# Variants of a minibinder against a sigma-70 region 4 domain protein

The target was an RNA polymerase sigma-70 region 4 domain-containing protein from Thermoanaerobacteraceae. Its site was a helical surface where leucine, methionine and aromatic side chains lay among lysines and other polar residues.

Target sequence: MRVPFLLCKGGMVMELLNDYYWLLQNIKSYKKMLSQLEADAKKYKQQGLLEKIEELQNLYETKIQESLEKQRKIEEAIERLQGVEKQIILLRYKENKTWEEISYEVNYSYSQVHRIHRKALEKLKEAY

Starting binder, 64 residues: QPRKLTKEEIAKLRREAYEEAEKRGKAILSPEELELLWEIVAESGDVSLFLAFMKNAAWVPKNQ

Structure prediction before any mutation:
């Protein structure tokens, strides 16, 4: 059975975009947990826990790789935007700012920010 | 001094983690990840690993 080549990825991009801020926070957390596990590795080896520690490390390494690929995809899509459209997307989804904060930073009215935001989302959906 | 934690101590710590996640409106780690973490904490008695988990936890966004 063939997967249709016209299968739209627009829904996947929106899911990634909505989670972008948390994706970045989660990558930081996974790396910190790996660092903690490695720092304590001798202690865990002496307690006969090395196999379980390695399993947990592998889970975090896998989560990091999966998260970095998601980050690459969303950042590649965002790079197709320019100007204030890109700025609004980054302020909203990477920096988790409110619409009021965005309006003040980009010097557009609340309604204009929403219009530009909708236009940017249409471009992101078309690219996928 | 590090010591093996009792089942009751582990259950308490897990409840506190779930209550904190619910209070913040975020889901906790995957079941596999969580079980491995708690097995290590339980056998090692290493409460500092639990504290690092709470400080640096990776949270899955919770849909409201």
């Amino acid at each position: 059975m063939r997967v249709p080549f016209l299968l739209c990825k627009g829904g996947m991009v929106m899911e990634l975009l909505n989670d972008y801020y948390w994706l970045l926070q989660n990558i930081k957390s996974y790396k910190k947990m790996l660092s903690q596990l490695e720092a304590d590795a001798k202690k865990y080896k002496q307690q006969g826990l090395l196999e379980k520690i390695e399993e947990l490390q592998n889970l975090y390494e896998t989560k990091i790789q999966e998260s970095l690929e998601k980050q690459r995809k969303i950042e590649e899509a965002i790079e197709r935007l320019q100007g204030v459209e890109k700025q609004i997307i980054l302020l909203r989804y990477k920096e988790n700012k409110t619409w009021e904060e965005i309006s003040y930073e980009v010097n557009y009215s609340y309604s204009q920010v929403h219009r530009i935001h909708r236009k940017a989302l249409e471009k992101l959906k078309e690219a996928y | 001094q590090p010591r093996k934690l009792t089942k009751e101590e582990i259950a308490k710590l897990r409840r506190e983690a779930y209550e904190e996640a619910e209070k913040r409106g975020k889901a906790i780690l995957s079941p596999e990840e969580l079980e491995l973490l708690w097995e290590i904490v339980a056998e090692s008695g290493d409460v500092s690993l639990f504290l690092a988990f709470m400080k640096n936890a990776a949270w899955v966004p919770k849909n409201q």

All structures and binding outcomes described here came from computation, not experiment. Each step mutated the current lead, the best design so far, and only an improvement was carried forward.

## Step 1: E33R/E43K

In binder helix 2, E33 contacted target L59, hydrogen-bonded to Y60 and paired with K63, while binder E43 touched target L49. E33R/E43K was predicted to disfavor binding. No reliable pose emerged, but two charge reversals near target lysines may have caused repulsion.

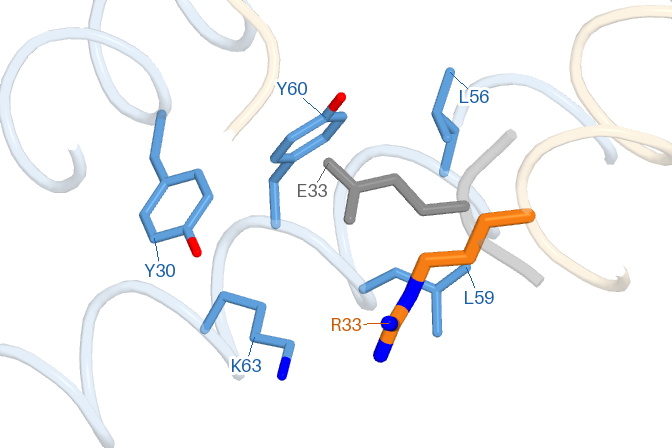
E33R is shown with target Y30, L56, L59, Y60 and K63, the old side chain gray, the new one orange and target residues blue. These views use one predicted model apiece and draw its polar contacts as dashes; the discussion ignores those that don't recur across predictions.

## Step 2: E32R/A57G

Binder E32, in helix 2, lay against target L59, and binder loop residue A57 grazed target S29. The E32R/A57G variant was predicted to bind more strongly and became the current lead. R32 formed a salt bridge with target E55, while G57 remained peripheral. Charge pairing plausibly helped, although neither mutation was tested alone.

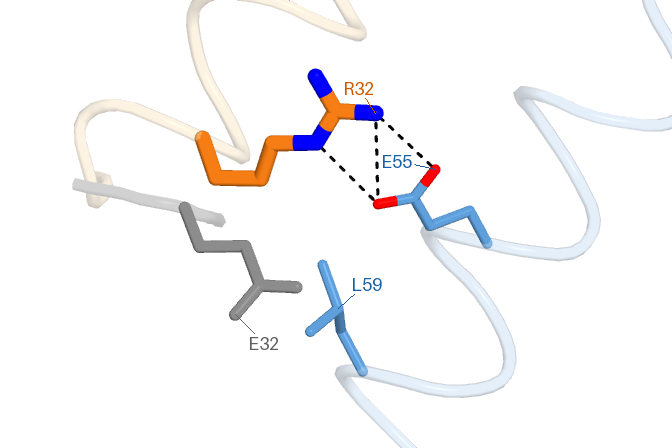
E32R is shown with target E55 and L59.

## Step 3: E39D/L49A

Binder E39 (helix 2) contacted target K52, and binder L49 (helix 3) met target Q36, L37 and Y44. After E39D/L49A, the modelled interface was far less stable. The binder could not be placed confidently, so insufficient reach of the shorter side chains was only a possible explanation.

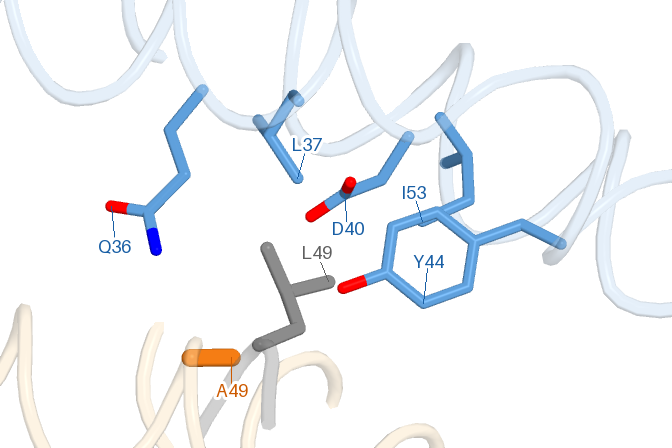
L49A is shown with target Q36, L37, D40, Y44 and I53.

## Step 4: E39I/S44E

In binder helix 2, E39 rested against target K52 and S44 against target Y44. Per the model, E39I/S44E severely impaired recognition. The pose was uncertain; removing an acid near the lysine or crowding the tyrosine could have contributed.

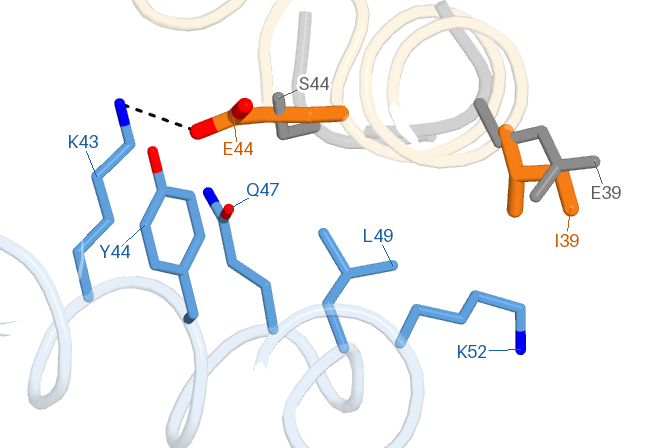
S44E and E39I are shown with target K43, Y44, Q47, L49 and K52.

## Step 5: L37I

Binder L37, in helix 2, contacted target L56. Against the current lead, L37I was predicted to be worse. I37 kept that contact, and binder E39 gained a salt bridge to target K52. However, binder L49 lost target Y44 and binder D46 approached the like-charged target D40, which may have outweighed the gain.

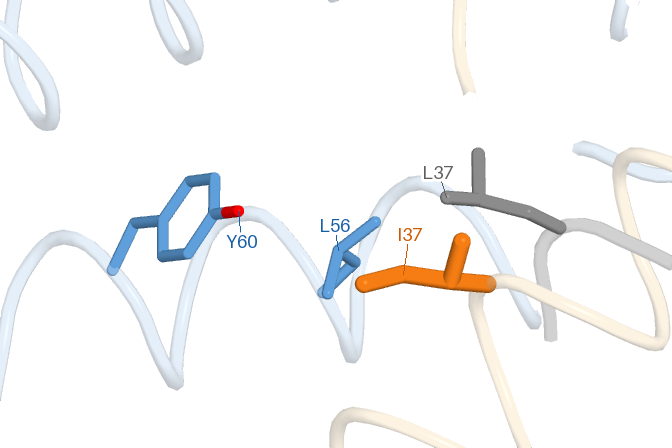
L37I is shown with target L56 and Y60.

## Step 6: A52F

Binder A52, in helix 3, touched only target Q36. A52F was predicted to favor binding and joined E32R/A57G in the current lead. The ring reached target K32 and M33 as well as Q36, although binder L49 lost target Y44. Phenylalanine probably covered nonpolar surface that alanine had left exposed.

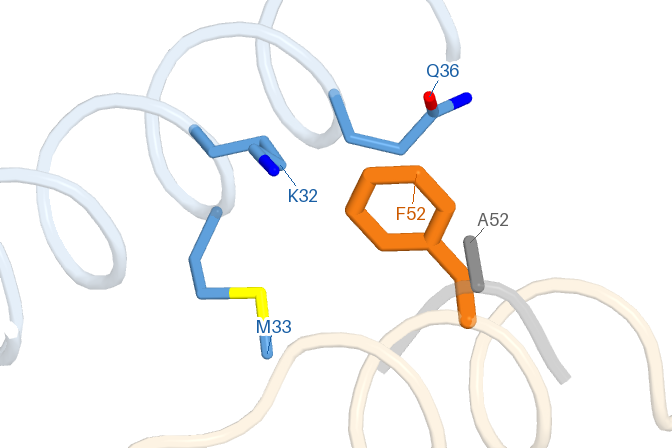
A52F is shown with target K32, M33 and Q36.

## Step 7: L37I

L37I was applied to the lead containing F52, where binder L37 still met target L56. This variant was predicted to bind more weakly. I37 only brushed L56, which binder F53 now contacted. The β-branched isoleucine may have fitted this helical position less well.

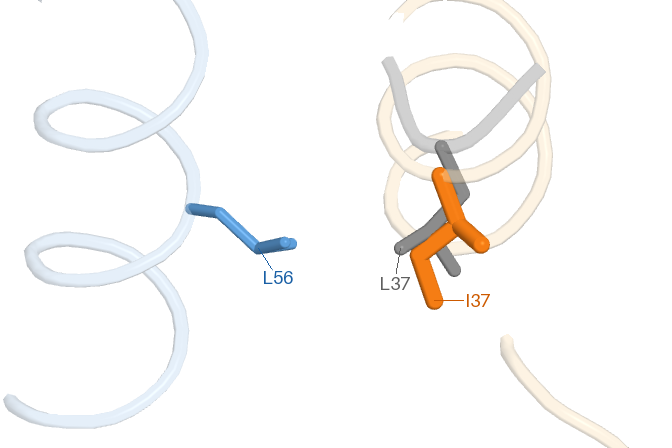
L37I is shown with target L56.

## Step 8: L36N

Binder L36, in helix 2, lay across target K52, E55 and L56. The modelled interface after L36N was less stable. N36 retained only L56, suggesting that a small polar amide could not replace leucine's broad hydrophobic contact.

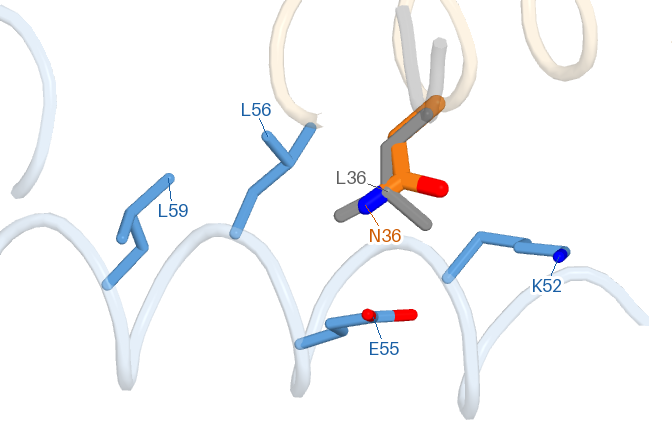
L36N is shown with target K52, E55, L56 and L59.

## Step 9: E33Y/W59M

Binder E33 engaged target L56, Y60 and K63, while binder strand residue W59 skimmed target W22 and N26. Per the model, E33Y/W59M greatly impaired recognition. Y33 contacted target L59 and Y60 and hydrogen-bonded to the L59 backbone; M59 made no lasting contact. Losing the glutamate's polar bonds probably mattered, as might the separation of binder A58 from target N26 and S29.

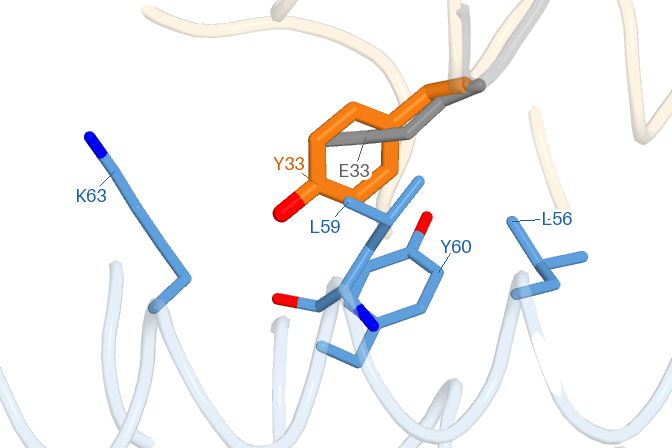
E33Y is shown with target L56, L59, Y60 and K63.

## Step 10: F53A/A58P

Binder F53, in helix 3, sat among target M33, L37 and Y60. Binder loop residue A58 touched target N26 and Y30 and made a backbone hydrogen bond to S29. F53A/A58P was computed to be worse than the current lead. A53 kept only M33, and P58, lacking an amide hydrogen, lost the S29 bond. Either loss could have been responsible.

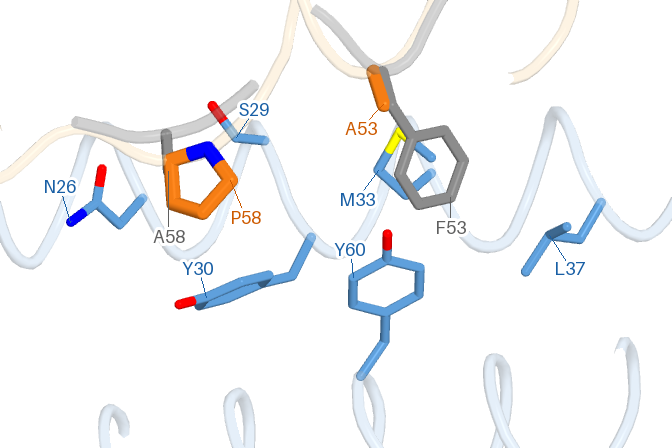
A58P and F53A are shown with target N26, S29, Y30, M33, L37 and Y60.

## Step 11: L29Y/G57E

In the binder's loops, L29 grazed target Y60, and G57 grazed target S29 and M33. L29Y/G57E was predicted to disfavor binding. Y29 reached target M33 and E57 stayed marginal, but binder F52 lost M33, and binder E33 and L37 lost target L56. The added bulk may have disturbed neighboring packing.

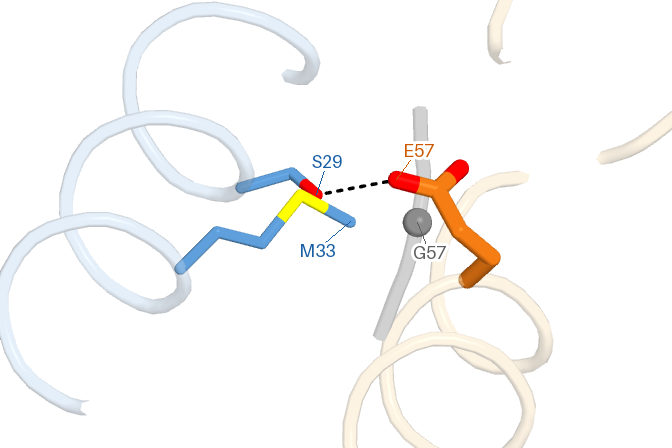
G57E is shown with target S29 and M33.

## Step 12: R32A/F53V

Binder R32 paired with target E55, and binder F53 spanned target M33, L37 and Y60. The R32A/F53V variant was predicted to bind far more weakly. A32 had no persistent partner, V53 reached only M33, and the pose shifted, parting binder E33 from target Y60. Removing both the charge pair and the ring probably loosened the binder's seating.

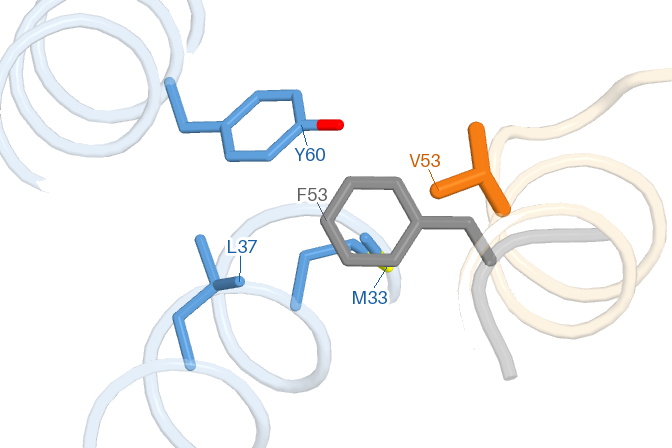
F53V is shown with target M33, L37 and Y60.

## Step 13: F52L/G57M

Binder F52 covered target K32, M33 and Q36, while binder G57 lightly touched target S29 and M33. After F52L/G57M, the computed interface was less stable. L52 retained only Q36, M57 found no stable contact, and binder A58 lost its bond to target S29. Reduced coverage and a disturbed loop were both plausible causes.

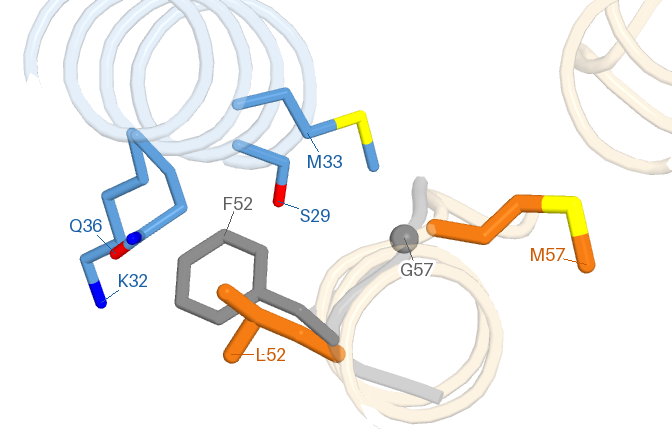
F52L and G57M are shown with target S29, K32, M33 and Q36.

## Step 14: L37R

Binder L37 rested against target L56. Per the model, L37R severely impaired recognition. R37 hydrogen-bonded to target Y60 instead, while binder E33 lost its salt bridge to target K63 and binder I40 lost target Y44. A long, charged side chain probably disrupted this hydrophobic region.

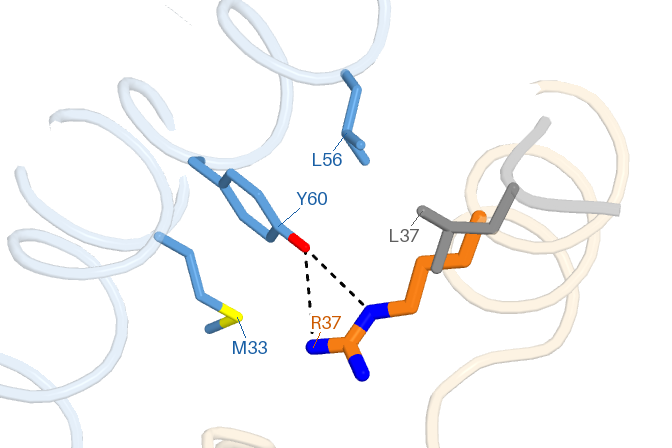
L37R is shown with target M33, L56 and Y60.

## Step 15: L36F/N56H

Binder L36 contacted target K52, E55 and L56. Binder N56, in helix 3, met target K32 and M33 and made a backbone hydrogen bond to S29. L36F/N56H was predicted to be worse than the current lead. F36 kept leucine's partners, whereas H56 kept only the hydrogen bond. This pointed tentatively to position 56, although the mutations were not separated.

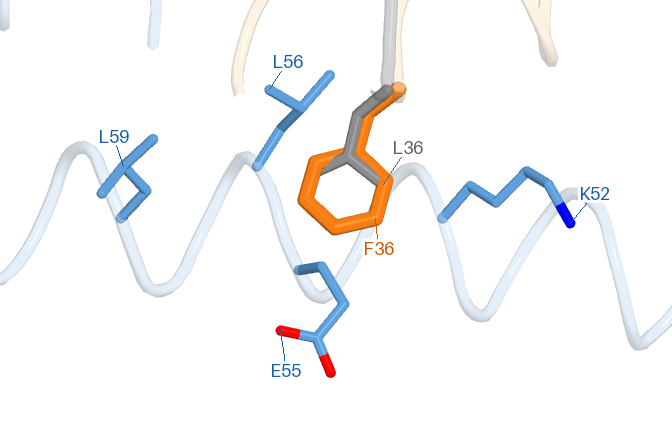
L36F is shown with target K52, E55, L56 and L59.

## Step 16: E33D/D46T

Binder E33 engaged target L56, Y60 and K63, and binder loop residue D46 formed a salt bridge with target K43. E33D/D46T was predicted to strongly disfavor binding. D33 preserved the polar bonds but lost L56, and T46 merely brushed target Y44. The missing K43 pairing and the shorter reach at position 33 may both have contributed.

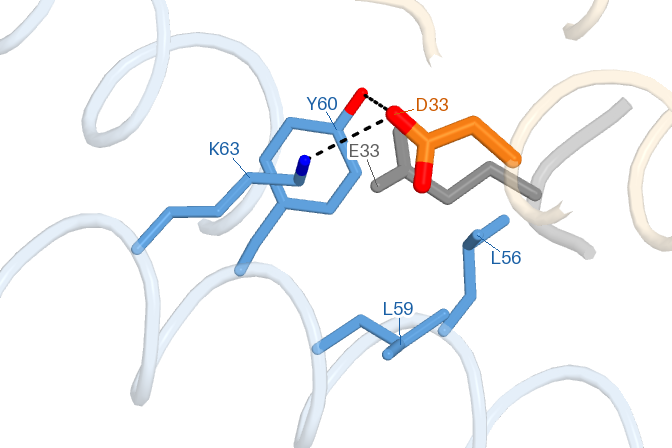
E33D is shown with target L56, L59, Y60 and K63.

## Step 17: F53Y/A58P

Binder F53 contacted target M33, L37 and Y60, and binder A58 engaged target N26, S29 and Y30. The F53Y/A58P variant was expected to bind more weakly. Y53 kept only M33, while P58 touched the same partners as alanine without the S29 hydrogen bond. A poorly accommodated hydroxyl, the proline, or both could have explained the decline.

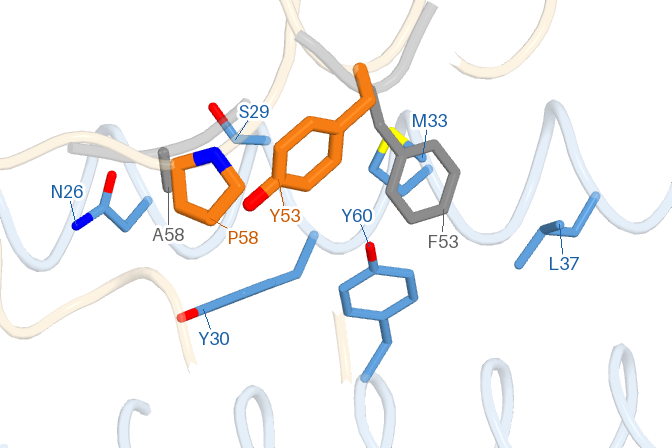
A58P and F53Y are shown with target N26, S29, Y30, M33, L37 and Y60.

## Step 18: E43K

Binder E43 touched target L49 and paired with target K52. Per the model, E43K probably left recognition intact, and it was not retained. The new lysine kept L49 and exchanged the salt bridge for a hydrogen bond to the target G48 backbone, perhaps an even trade. This implicated E33R in step 1, albeit on a different background.

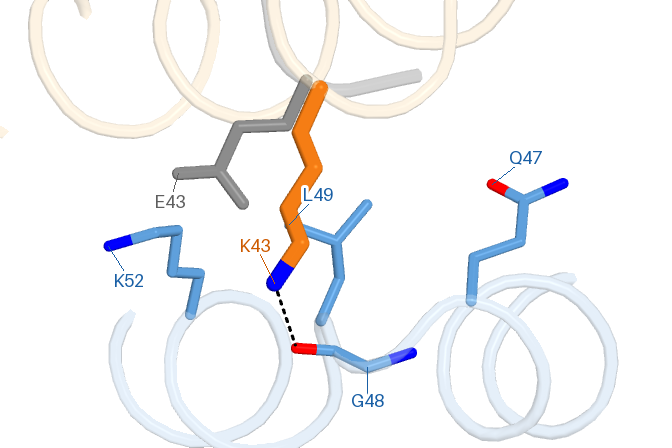
E43K is shown with target Q47, G48, L49 and K52.

## Step 19: L37I/W38L

In binder helix 2, L37 contacted target L56, whereas W38 had no consistent target contact. L37I/W38L was predicted to be far better than the current lead and replaced it. I37 still met L56, and L38 found no steady target partner. Binder R32 gained target L59, binder I40 gained target L56, and binder S44 made a backbone hydrogen bond to target Q47, although binder E33 and L36 lost some contacts.

Because L37I alone had ranked worse on this background, W38L apparently made the difference, by itself or together with I37. Direct contacts did not explain why; the smaller residue may have let helix 2 settle differently.

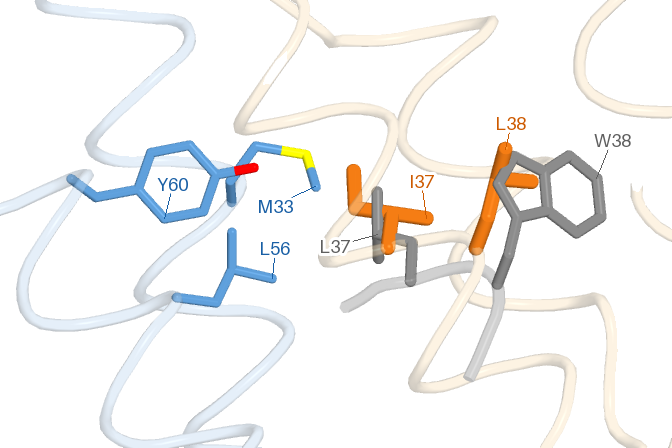
L37I and W38L are shown with target M33, L56 and Y60.

## E32R/L37I/W38L/A52F/A57G

The best design overall combined the mutations of steps 2, 6 and 19. It ranked far above the starting binder, with a confidently predicted interface.

Final sequence: QPRKLTKEEIAKLRREAYEEAEKRGKAILSPRELELILEIVAESGDVSLFLFFMKNGAWVPKNQ

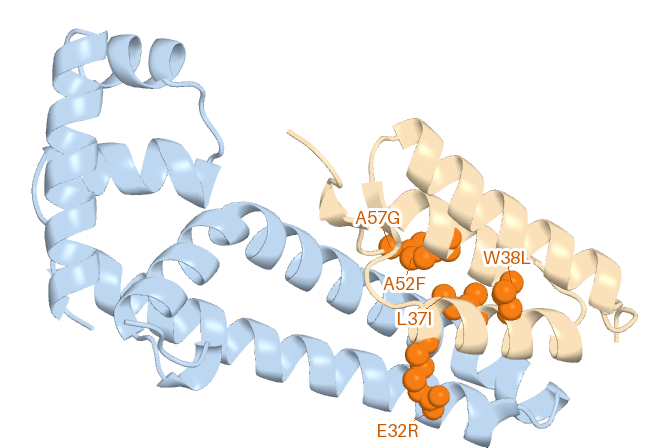
The whole final complex is shown with the target pale blue, the binder pale orange and side chains differing from the start as orange spheres.

## What the predictions favored

The predictions favored a hydrophobic center: aliphatic binder residues at 36, 37 and 40 around target L56, and phenylalanines at binder 52 and 53 against target M33. The benefit of F52 was isolated, whereas support for F53 came from paired mutations. Isoleucine at 37 was favored only alongside leucine at 38.

Around this center, the best model placed binder E33 at target Y60 and paired binder E39 and D46 with target K52 and K43, respectively. Binder N56 and A58 lined the target helix from N26 to K32. Arginine at binder 32 accompanied an improvement, although its salt bridge was absent from the final model, and binder position 43 tolerated either charge.

The predictions argued against asparagine at binder 36 and arginine at 37. With less certainty, since the mutations came in pairs, they also disfavored replacing the acids at 33, 39 and 46, shrinking 49, 52 or 53, enlarging 57, or placing proline at 58.